# Substitutions in a nanobody modelled against a Bacillota carbohydrate-binding protein

The target was a carbohydrate-binding protein from a Bacillota bacterium: MQDVFVDGRIAVKPMPVYQGRRATVKYKGLLAQSGAQKVYMHVGYGQDWKNSTDIPMSYVGGQCWQTDVTIDGTDRLNFCFRDNGGNWDNNWGMNWAVEIL

The starting nanobody, numbered sequentially along the chain, was: QVQLQESGGGLVQAGGSLRLSCAASGRISSILYMGWFRQAPGKEREFVAAVRWSSGSTYYADSVKGRFTISRDNAKNTVFLQMNSLKPEDTAVYYCAGEKKLLYPSPSSDSAYWGKGTQVTVSS

Backbone model:
Amino acid sequence: MQDVFVDGRIAVKPMPVYQGRRATVKYKGLLAQSGAQKVYMHVGYGQDWKNSTDIPMSYVGGQCWQTDVTIDGTDRLNFCFRDNGGNWDNNWGMNWAVEIL
Amino acid sequence: QVQLQESGGGLVQAGGSLRLSCAASGRISSILYMGWFRQAPGKEREFVAAVRWSSGSTYYADSVKGRFTISRDNAKNTVFLQMNSLKPEDTAVYYCAGEKKLLYPSPSSDSAYWGKGTQVTVSS
Repeated sequence: MQDVFVDGRIAVKPMPVYQGRRATVKYKGLLAQSGAQKVYMHVGYGQDWKNSTDIPMSYVGGQCWQTDVTIDGTDRLNFCFRDNGGNWDNNWGMNWAVEIL
Repeated sequence: QVQLQESGGGLVQAGGSLRLSCAASGRISSILYMGWFRQAPGKEREFVAAVRWSSGSTYYADSVKGRFTISRDNAKNTVFLQMNSLKPEDTAVYYCAGEKKLLYPSPSSDSAYWGKGTQVTVSS
């Protein structure tokens, strides 16, 4: 199975994601390329970012961070990333989103 | 406050080239990255390219690698996007953006500064 990075920064598998199932998210964005020591995935559901949480990611080499996410909501999974130094990568304010089926 | 002023958009035939410019003014010391996004009709705004202001390191979307080059002129606080080998699918409004350091996550545009956009149209 090969990862497909949309625009070179984000991979989500599967796509779209399914309620109650797991998805794997990989991140190679600006925090990773800037040498962040820790990366967290900030997630929330729907327009209101319901049930938001931070998920610690694991470094997997090649300036890439990875985590699994259990899809505990509906509509859309919204997400962005932060490090442990107060820096965020929220896609210039647009964030990222994938549809939940 | 940072203000971004774009120029260089226009109409070009497939295979042609354009060079976009974005001049930044105001409190530019708060900007970590400058970049370009684009939005075609009926599509979401997508990342094109970025440059880290301090180091000059560059980043590209896979769809434009090898064809587009982002560069900067630190003395003029300006970033450029050289677009070569243009295709009709590159047709979009191109937005300049400045990414600022954040203390909290923000789903709104207050995490970045945006230009008004410049139209690029590539005819077949």

All structures and outcomes described here were computed, and none was measured.

## 1. P107Q+A112Q

The P107Q+A112Q mutant was predicted to bind more weakly than the starting design, which remained the reference. In the binder's CDR3, Pro107 had rested against target Trp49, and Ala112 against target Trp92. Glutamine is longer and more polar than either and may have fitted these aromatic surfaces poorly, but the mutant could not be placed reliably on the target.

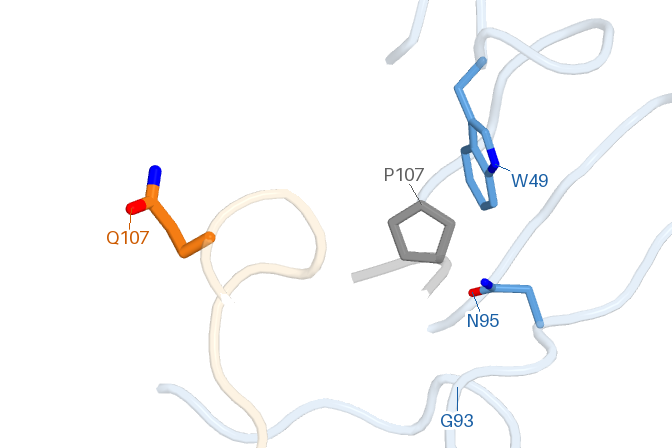
P107Q near target Trp49, Gly93 and Asn95, with the mutant laid onto the earlier pose (old side chain gray, new orange, target residues blue). These views use one predicted model apiece and draw its polar contacts as dashes; the description keeps to bonds found in a majority of the models.

## 2. A97M+L102V

Given A97M+L102V, binding was expected to diminish. Both positions lie in CDR3, where Ala97 had contacted target Trp92 and Leu102 target Trp88. Methionine adds bulk and valine shortens the reach, so either could have spoiled the fit, although no dependable pose emerged to show this.

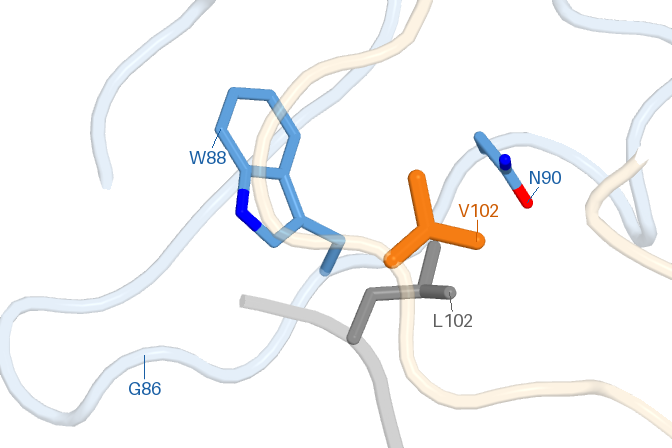
L102V beside target Gly86, Trp88 and Asn90.

## 3. L102Q+P107G

The binder bearing L102Q+P107G performed like the reference in the predictions. Its packing against target Trp88 and Trp49 gave way to glancing contacts, Gln102 with target Gly86 and Asn87, and Gly107 with target Asn90 and Asn95. Binder Ser111 also lost its hydrogen bond to the target Gly93 backbone. Neither original side chain therefore appeared essential, and the reference was kept.

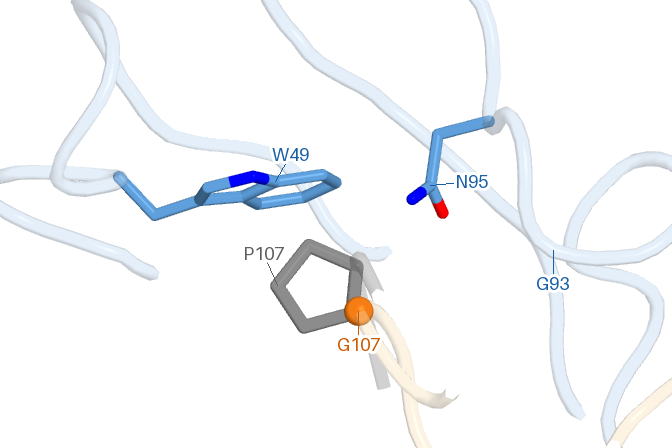
P107G beside target Trp49, Gly93 and Asn95.

## 4. R52S+P107R

Predicted affinity for R52S+P107R was essentially unaltered, and neither substitution was adopted. In CDR2, serine gave up the hydrogen bond from Arg52 to target Ser34. Arg107 kept the contact with target Trp49, hydrogen-bonded to target His42 and used its backbone to bond with target Asn95. Binder Tyr59 also gained a bond to target Ser34, so gains and losses may have cancelled.

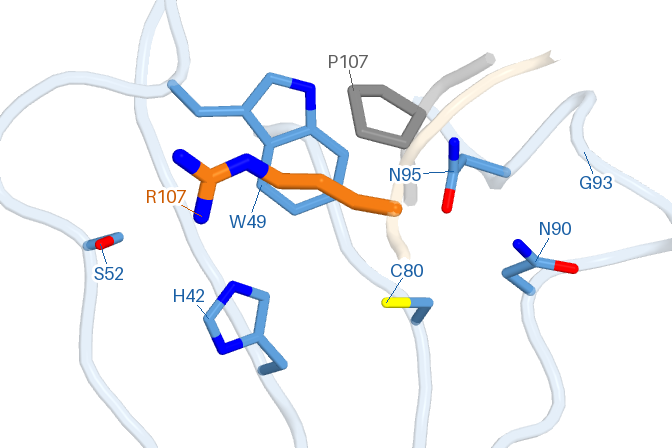
P107R among target residues including His42, Trp49 and Asn95.

## 5. Y59V

The Y59V mutant was modelled as a stronger binder and became the reference. Valine preserved this CDR2 position's packing against target Leu30 and Gln33 with a much smaller side chain. Binder Ala50 now reached target Leu30, Tyr33 hydrogen-bonded to the target Trp88 backbone, and Glu99 no longer lay close to the like charge of target Asp89. Removing the ring may have let the binder settle better, despite the loss of its Arg52 bond to target Ser34 and its Arg45 contact with target Met94.

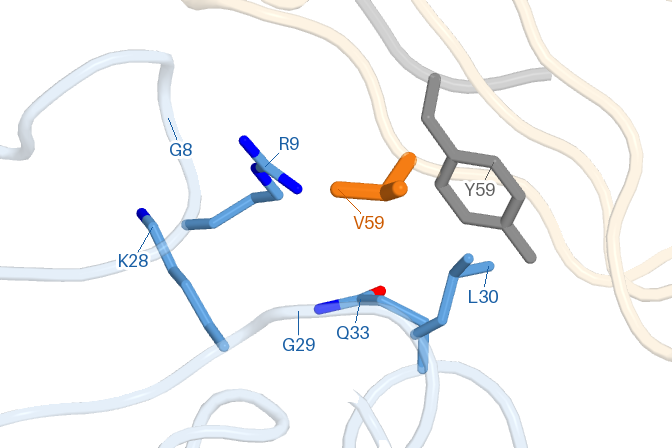
Y59V beside target Arg9, Leu30 and Gln33.

## 6. V59A+A97T

With V59A+A97T, the expected binding fell sharply, and no trustworthy pose was obtained. Alanine offered less surface to target Leu30 and Gln33, while threonine brought a branched, polar side chain to the position facing target Trp92. Both mutants that enlarged binder Ala97 had now lacked a clear pose, suggesting limited room there, though each carried a second substitution.

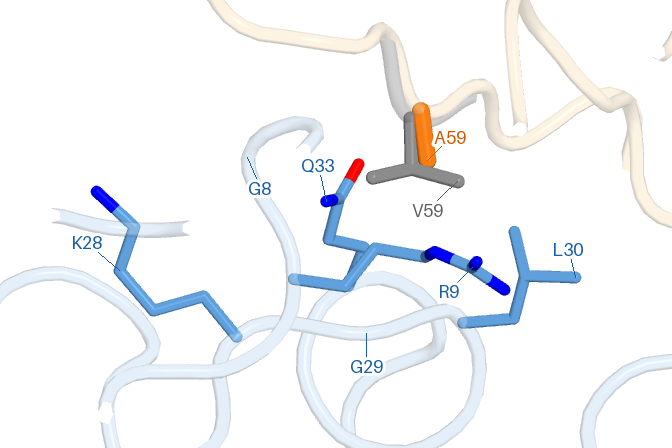
V59A near target Arg9, Leu30 and Gln33.

## 7. G98D+E99D

The binder bearing G98D+E99D underperformed the reference in the model. In CDR3, Gly98 had grazed target Trp92, while Glu99 had lain against it and hydrogen-bonded to its backbone. Neither aspartate maintained contact with the target, and binder Val59 left target Gln33. Adjacent short, acidic side chains were probably ill suited to a patch containing an indole ring and target Asp89.

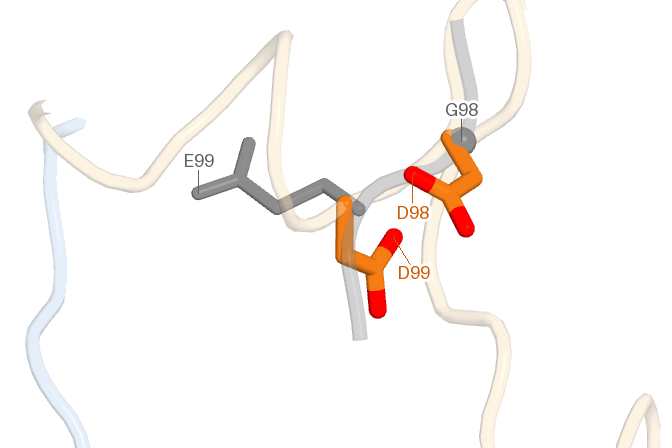
G98D+E99D, with the old binder laid onto the new pose and no target residue near enough to draw.

## 8. L32S+K101S

Predicted affinity for L32S+K101S was compromised. Leu32 in CDR1 had brushed target Asn87, and Lys101 in CDR3 had brushed target Gly85 to Asn87; both serines fell out of contact. Binder Tyr33 and Ser57 lost their bonds to the target backbone, while bonds formed to target Ser34 and Asn90. These peripheral side chains may have helped position the loops.

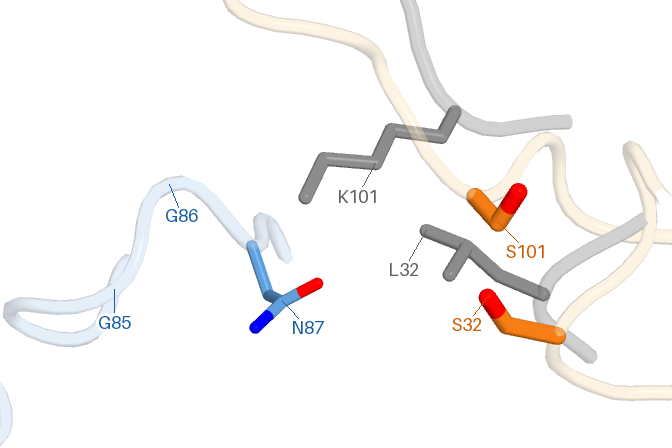
L32S+K101S near target Gly85, Gly86 and Asn87.

## 9. M34I+V59A

As a variant of the reference, M34I+V59A was computed to be a weaker binder. Ile34 in CDR1 only skimmed target Trp92, as methionine had. Ala59 retained target Gln33 but lost Leu30, and binder Glu99 again approached target Asp89. Alanine was plausibly too small to cover the leucine, although an effect of Ile34 could not be excluded.

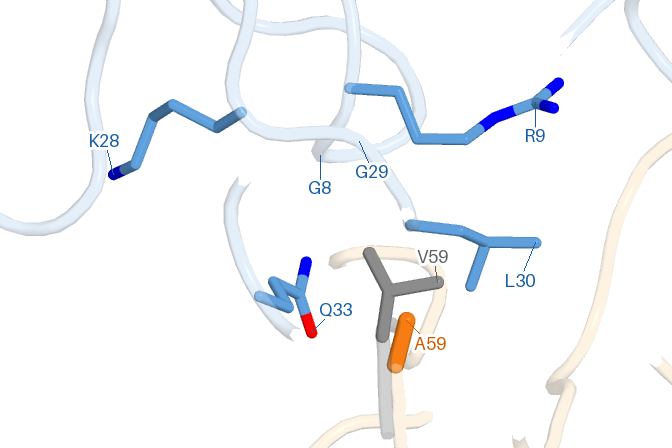
V59A beside target Arg9, Leu30 and Gln33.

## 10. Y33P+S109D

Given Y33P+S109D, the model anticipated reduced binding. Tyr33 in CDR1 had spanned target Leu30 and Trp92 and bonded to the target Trp88 backbone, whereas proline contacted only Leu30. In CDR3, Asp109 lost the light contacts of serine with target Asn90 and Gly93. The backbone constraint of proline or the added negative charge could have been responsible.

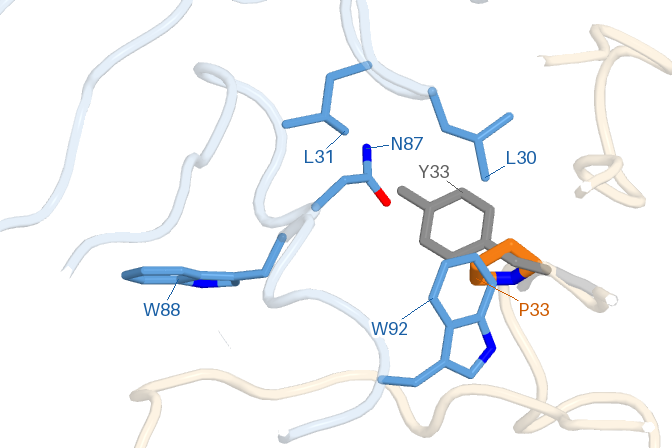
Y33P beside target Leu30, Trp88 and Trp92.

## 11. P105V

The binder bearing P105V fell short of the reference in predicted binding. This CDR3 position still lay against target Trp88 and even gained a backbone hydrogen bond to it. However, binder Tyr33 lost its bond to that residue, Ser57 withdrew from target Gln33 and Ser34, and Glu99 neared target Asp89. Proline may have held the loop in a shape that suited the wider interface.

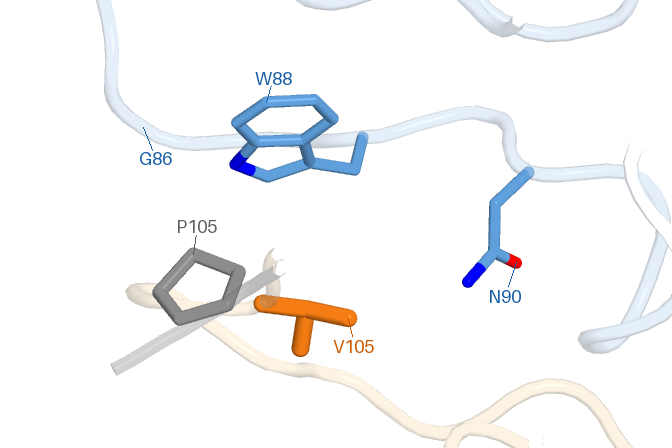
P105V beside target Gly86, Trp88 and Asn90.

## 12. Y33R

Affinity for Y33R was predicted to be lower. Arginine still contacted target Leu30 and Trp92, but did not reproduce the tyrosine's bond to the target Trp88 backbone. Binder Ala50, Arg52 and Ser57 also lost contacts along the target's Leu30 to Ser34 stretch. A positive charge was probably unwelcome between these largely nonpolar side chains.

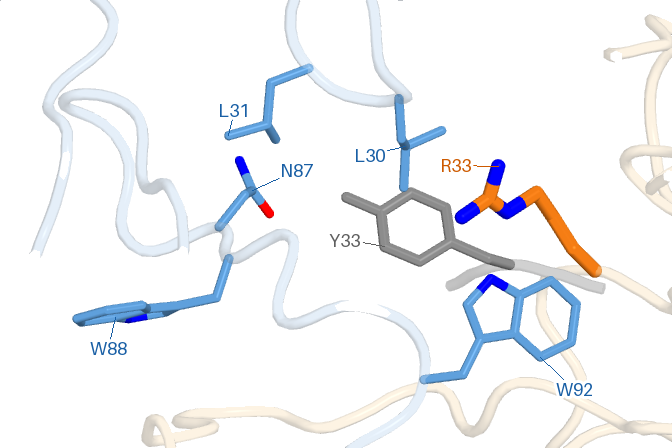
Y33R beside target Leu30, Trp88 and Trp92.

## 13. G35N

The G35N mutant was predicted to be a far weaker binder, with no credible pose. Gly35, at the end of CDR1, had only lightly touched target Trp92. Since glycine has no side chain, it may have provided clearance for the indole ring that asparagine filled, although disturbance of the nanobody's own fold was also possible.

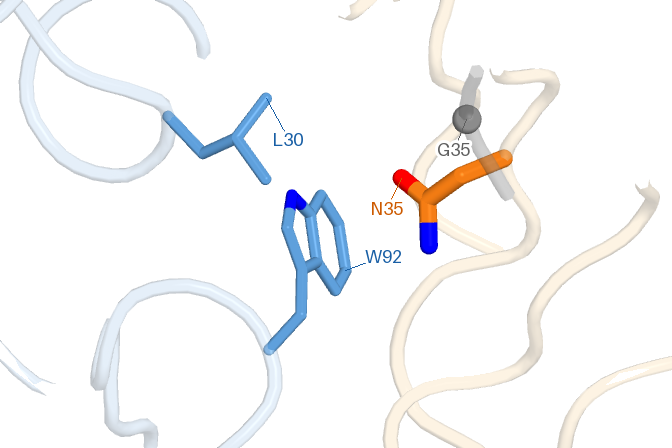
G35N near target Leu30 and Trp92.

## 14. Y33R+R52H

With Y33R+R52H, binding was expected to decline. Binder Arg33 contacted target Leu30 and Trp92 but now sat near the like charge of target Arg9. His52 lost the contact that arginine had made with target Ser34, as did binder Ser57. Because Y33R had been unfavorable alone, the result showed only that histidine did not rescue it.

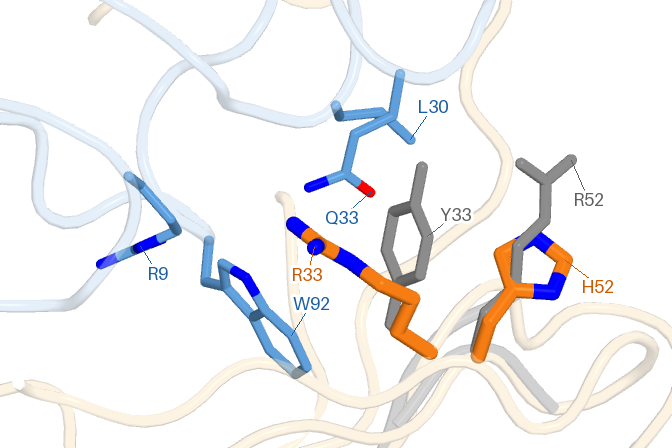
Y33R+R52H near target Arg9, Leu30, Gln33 and Trp92, with the old binder laid onto the new pose.

## 15. S57R+E99K

The binder bearing S57R+E99K did less well than the reference in the predictions. In CDR2, Ser57 had bonded to the target Gln33 backbone and nestled against target Ser34, whereas arginine merely grazed Gln33. Lys99 contacted target Leu30 and Trp92 and bonded to the Trp88 backbone instead of that of Trp92, while binder Tyr33 lost its own bond to Trp88. Either the lost CDR2 contacts or the lysine's charge beside nonpolar residues might explain the decline.

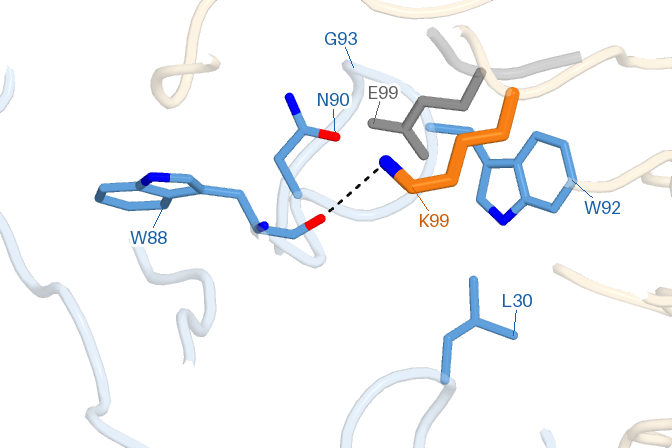
E99K beside target Leu30, Trp88 and Trp92.

## 16. Y33S

Predicted affinity for Y33S was about the same, and the reference stood. Serine made only marginal contact with target Leu30 and Trp92 and lacked the bond to the Trp88 backbone. Binder Ser111 gained a bond to target Asn90, while Glu99 lost one to target Trp92. These contacts did not readily explain the tolerance, but tyrosine appeared dispensable, and a small neutral residue fared better than arginine.

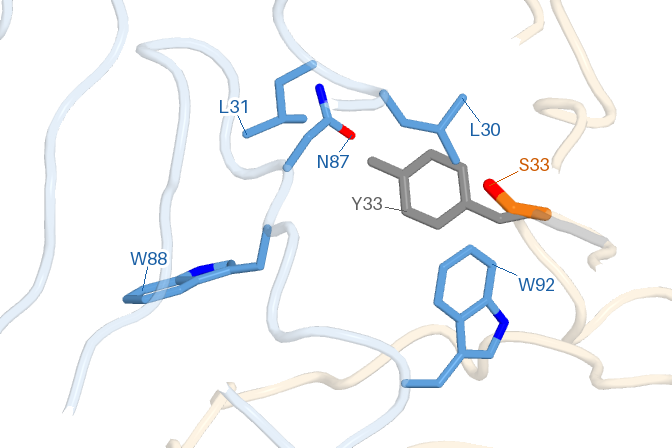
Y33S beside target Leu30, Trp88 and Trp92.

## 17. Y33F+S108R

The Y33F+S108R mutant was modelled as a far stronger binder and became the reference. Phe33 gave up the tyrosine's hydrogen bond but packed against target Leu30, Asp89 and Trp92. In CDR3, Arg108 reached target Trp49, where serine had made no lasting contact. Binder Arg52 regained its bond to target Ser34, and Pro107 met target Trp88. A wholly nonpolar ring may have suited the first site, and arginine often lies well against an indole, but their contributions were not separated.

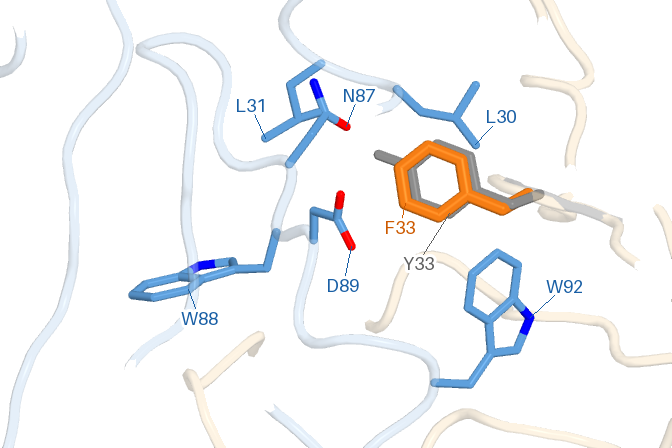
Y33F among target residues including Leu30, Asp89 and Trp92.

## 18. E99Q+P107G

Given E99Q+P107G, the model predicted improved binding, and both substitutions were carried forward. Glu99 had by now only packed against target Trp92; glutamine kept that contact and hydrogen-bonded to the backbones of target Trp88, Asn90 and Trp92. Its neutral amide can donate bonds to carbonyls and avoids repulsion from target Asp89.

Gly107 surrendered proline's contacts with target His42, Trp88 and Asn90, while binder Phe33 reached target Leu31 and Leu102 packed against target Trp88. Glutamine offered the more evident explanation, though the added flexibility of glycine may also have helped.

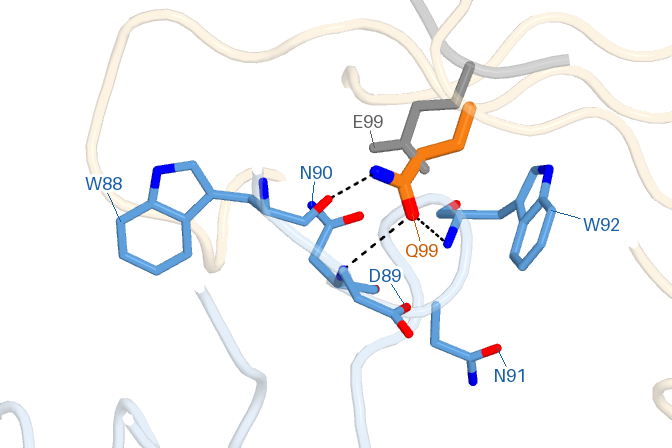
E99Q beside the target segment from Trp88 to Trp92.

## 19. S106Y+A112W

The binder bearing S106Y+A112W was predicted to underperform the reference, which was retained. In CDR3, Ser106 had fitted against target Cys80, Trp88 and Asn90. Tyrosine lay instead against target His42 and Trp49, hydrogen-bonding to target His42 and Ser52, while Trp112 contacted target Trp92 and Gly93. Binder Gln99 and Ser111 both lost their bonds to target Asn90, suggesting that the extra bulk displaced the loop.

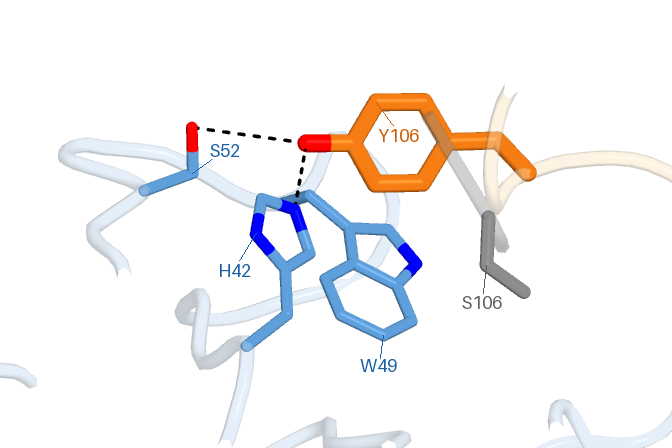
S106Y near target His42, Trp49 and Ser52, with the old binder laid onto the new pose.

## The resulting design and the target's preferences

The best design carried Y33F+Y59V+E99Q+P107G+S108R. It was predicted to bind far better than the starting nanobody, with a confidently modelled interface.

Its sequence was: QVQLQESGGGLVQAGGSLRLSCAASGRISSILFMGWFRQAPGKEREFVAAVRWSSGSTVYADSVKGRFTISRDNAKNTVFLQMNSLKPEDTAVYYCAGQKKLLYPSGRSDSAYWGKGTQVTVSS

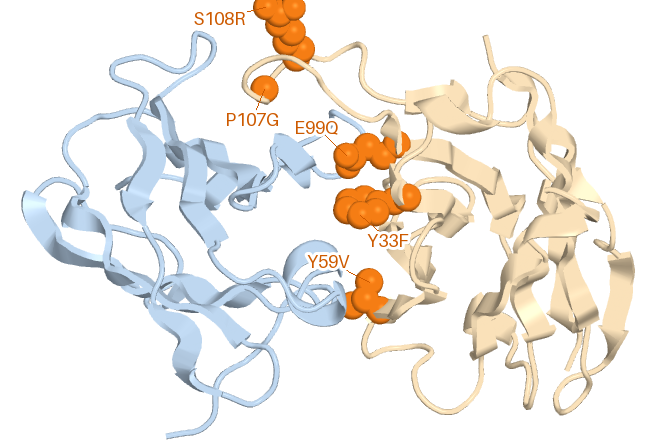
The final complex, with the target pale blue, the binder pale orange and side chains differing from the start shown as orange spheres.

The predictions favored a binder built around target Trp92, enclosed by aromatic Phe33, Phe37 and Phe47 and small Ala50, Ala97 and Ala112. Binder Phe37 and Trp114 covered the neighboring target Met94. Along the target's Leu30 to Ser34 stretch, they favored compact, nonpolar Val59 against Leu30, with Ser57 and Arg52 supplying hydrogen bonds to Gln33 and Ser34.

At target Trp88 to Trp92, the preferred arrangement had neutral Gln99 bonding to the backbone, Leu102, Pro105 and Ser106 against Trp88, and Ser111 bonding to Asn90. Binder position 107 was permissive, accepting glycine or arginine in paired substitutions. Arg108 arrived with the largest predicted gain, but was not among the final interface contacts, so its role remained uncertain.

The predictions argued against replacing binder Gly35 with asparagine or Pro105 with valine, and against arginine at position 33. Less certainly, because the substitutions came in pairs, they disfavored bulk at 97, 106 and 112, charge at 99, and alanine at 59 or arginine at 57. Overall, they favored room for Trp92 and uncharged partners for the surrounding backbone over additional contacts made by larger side chains.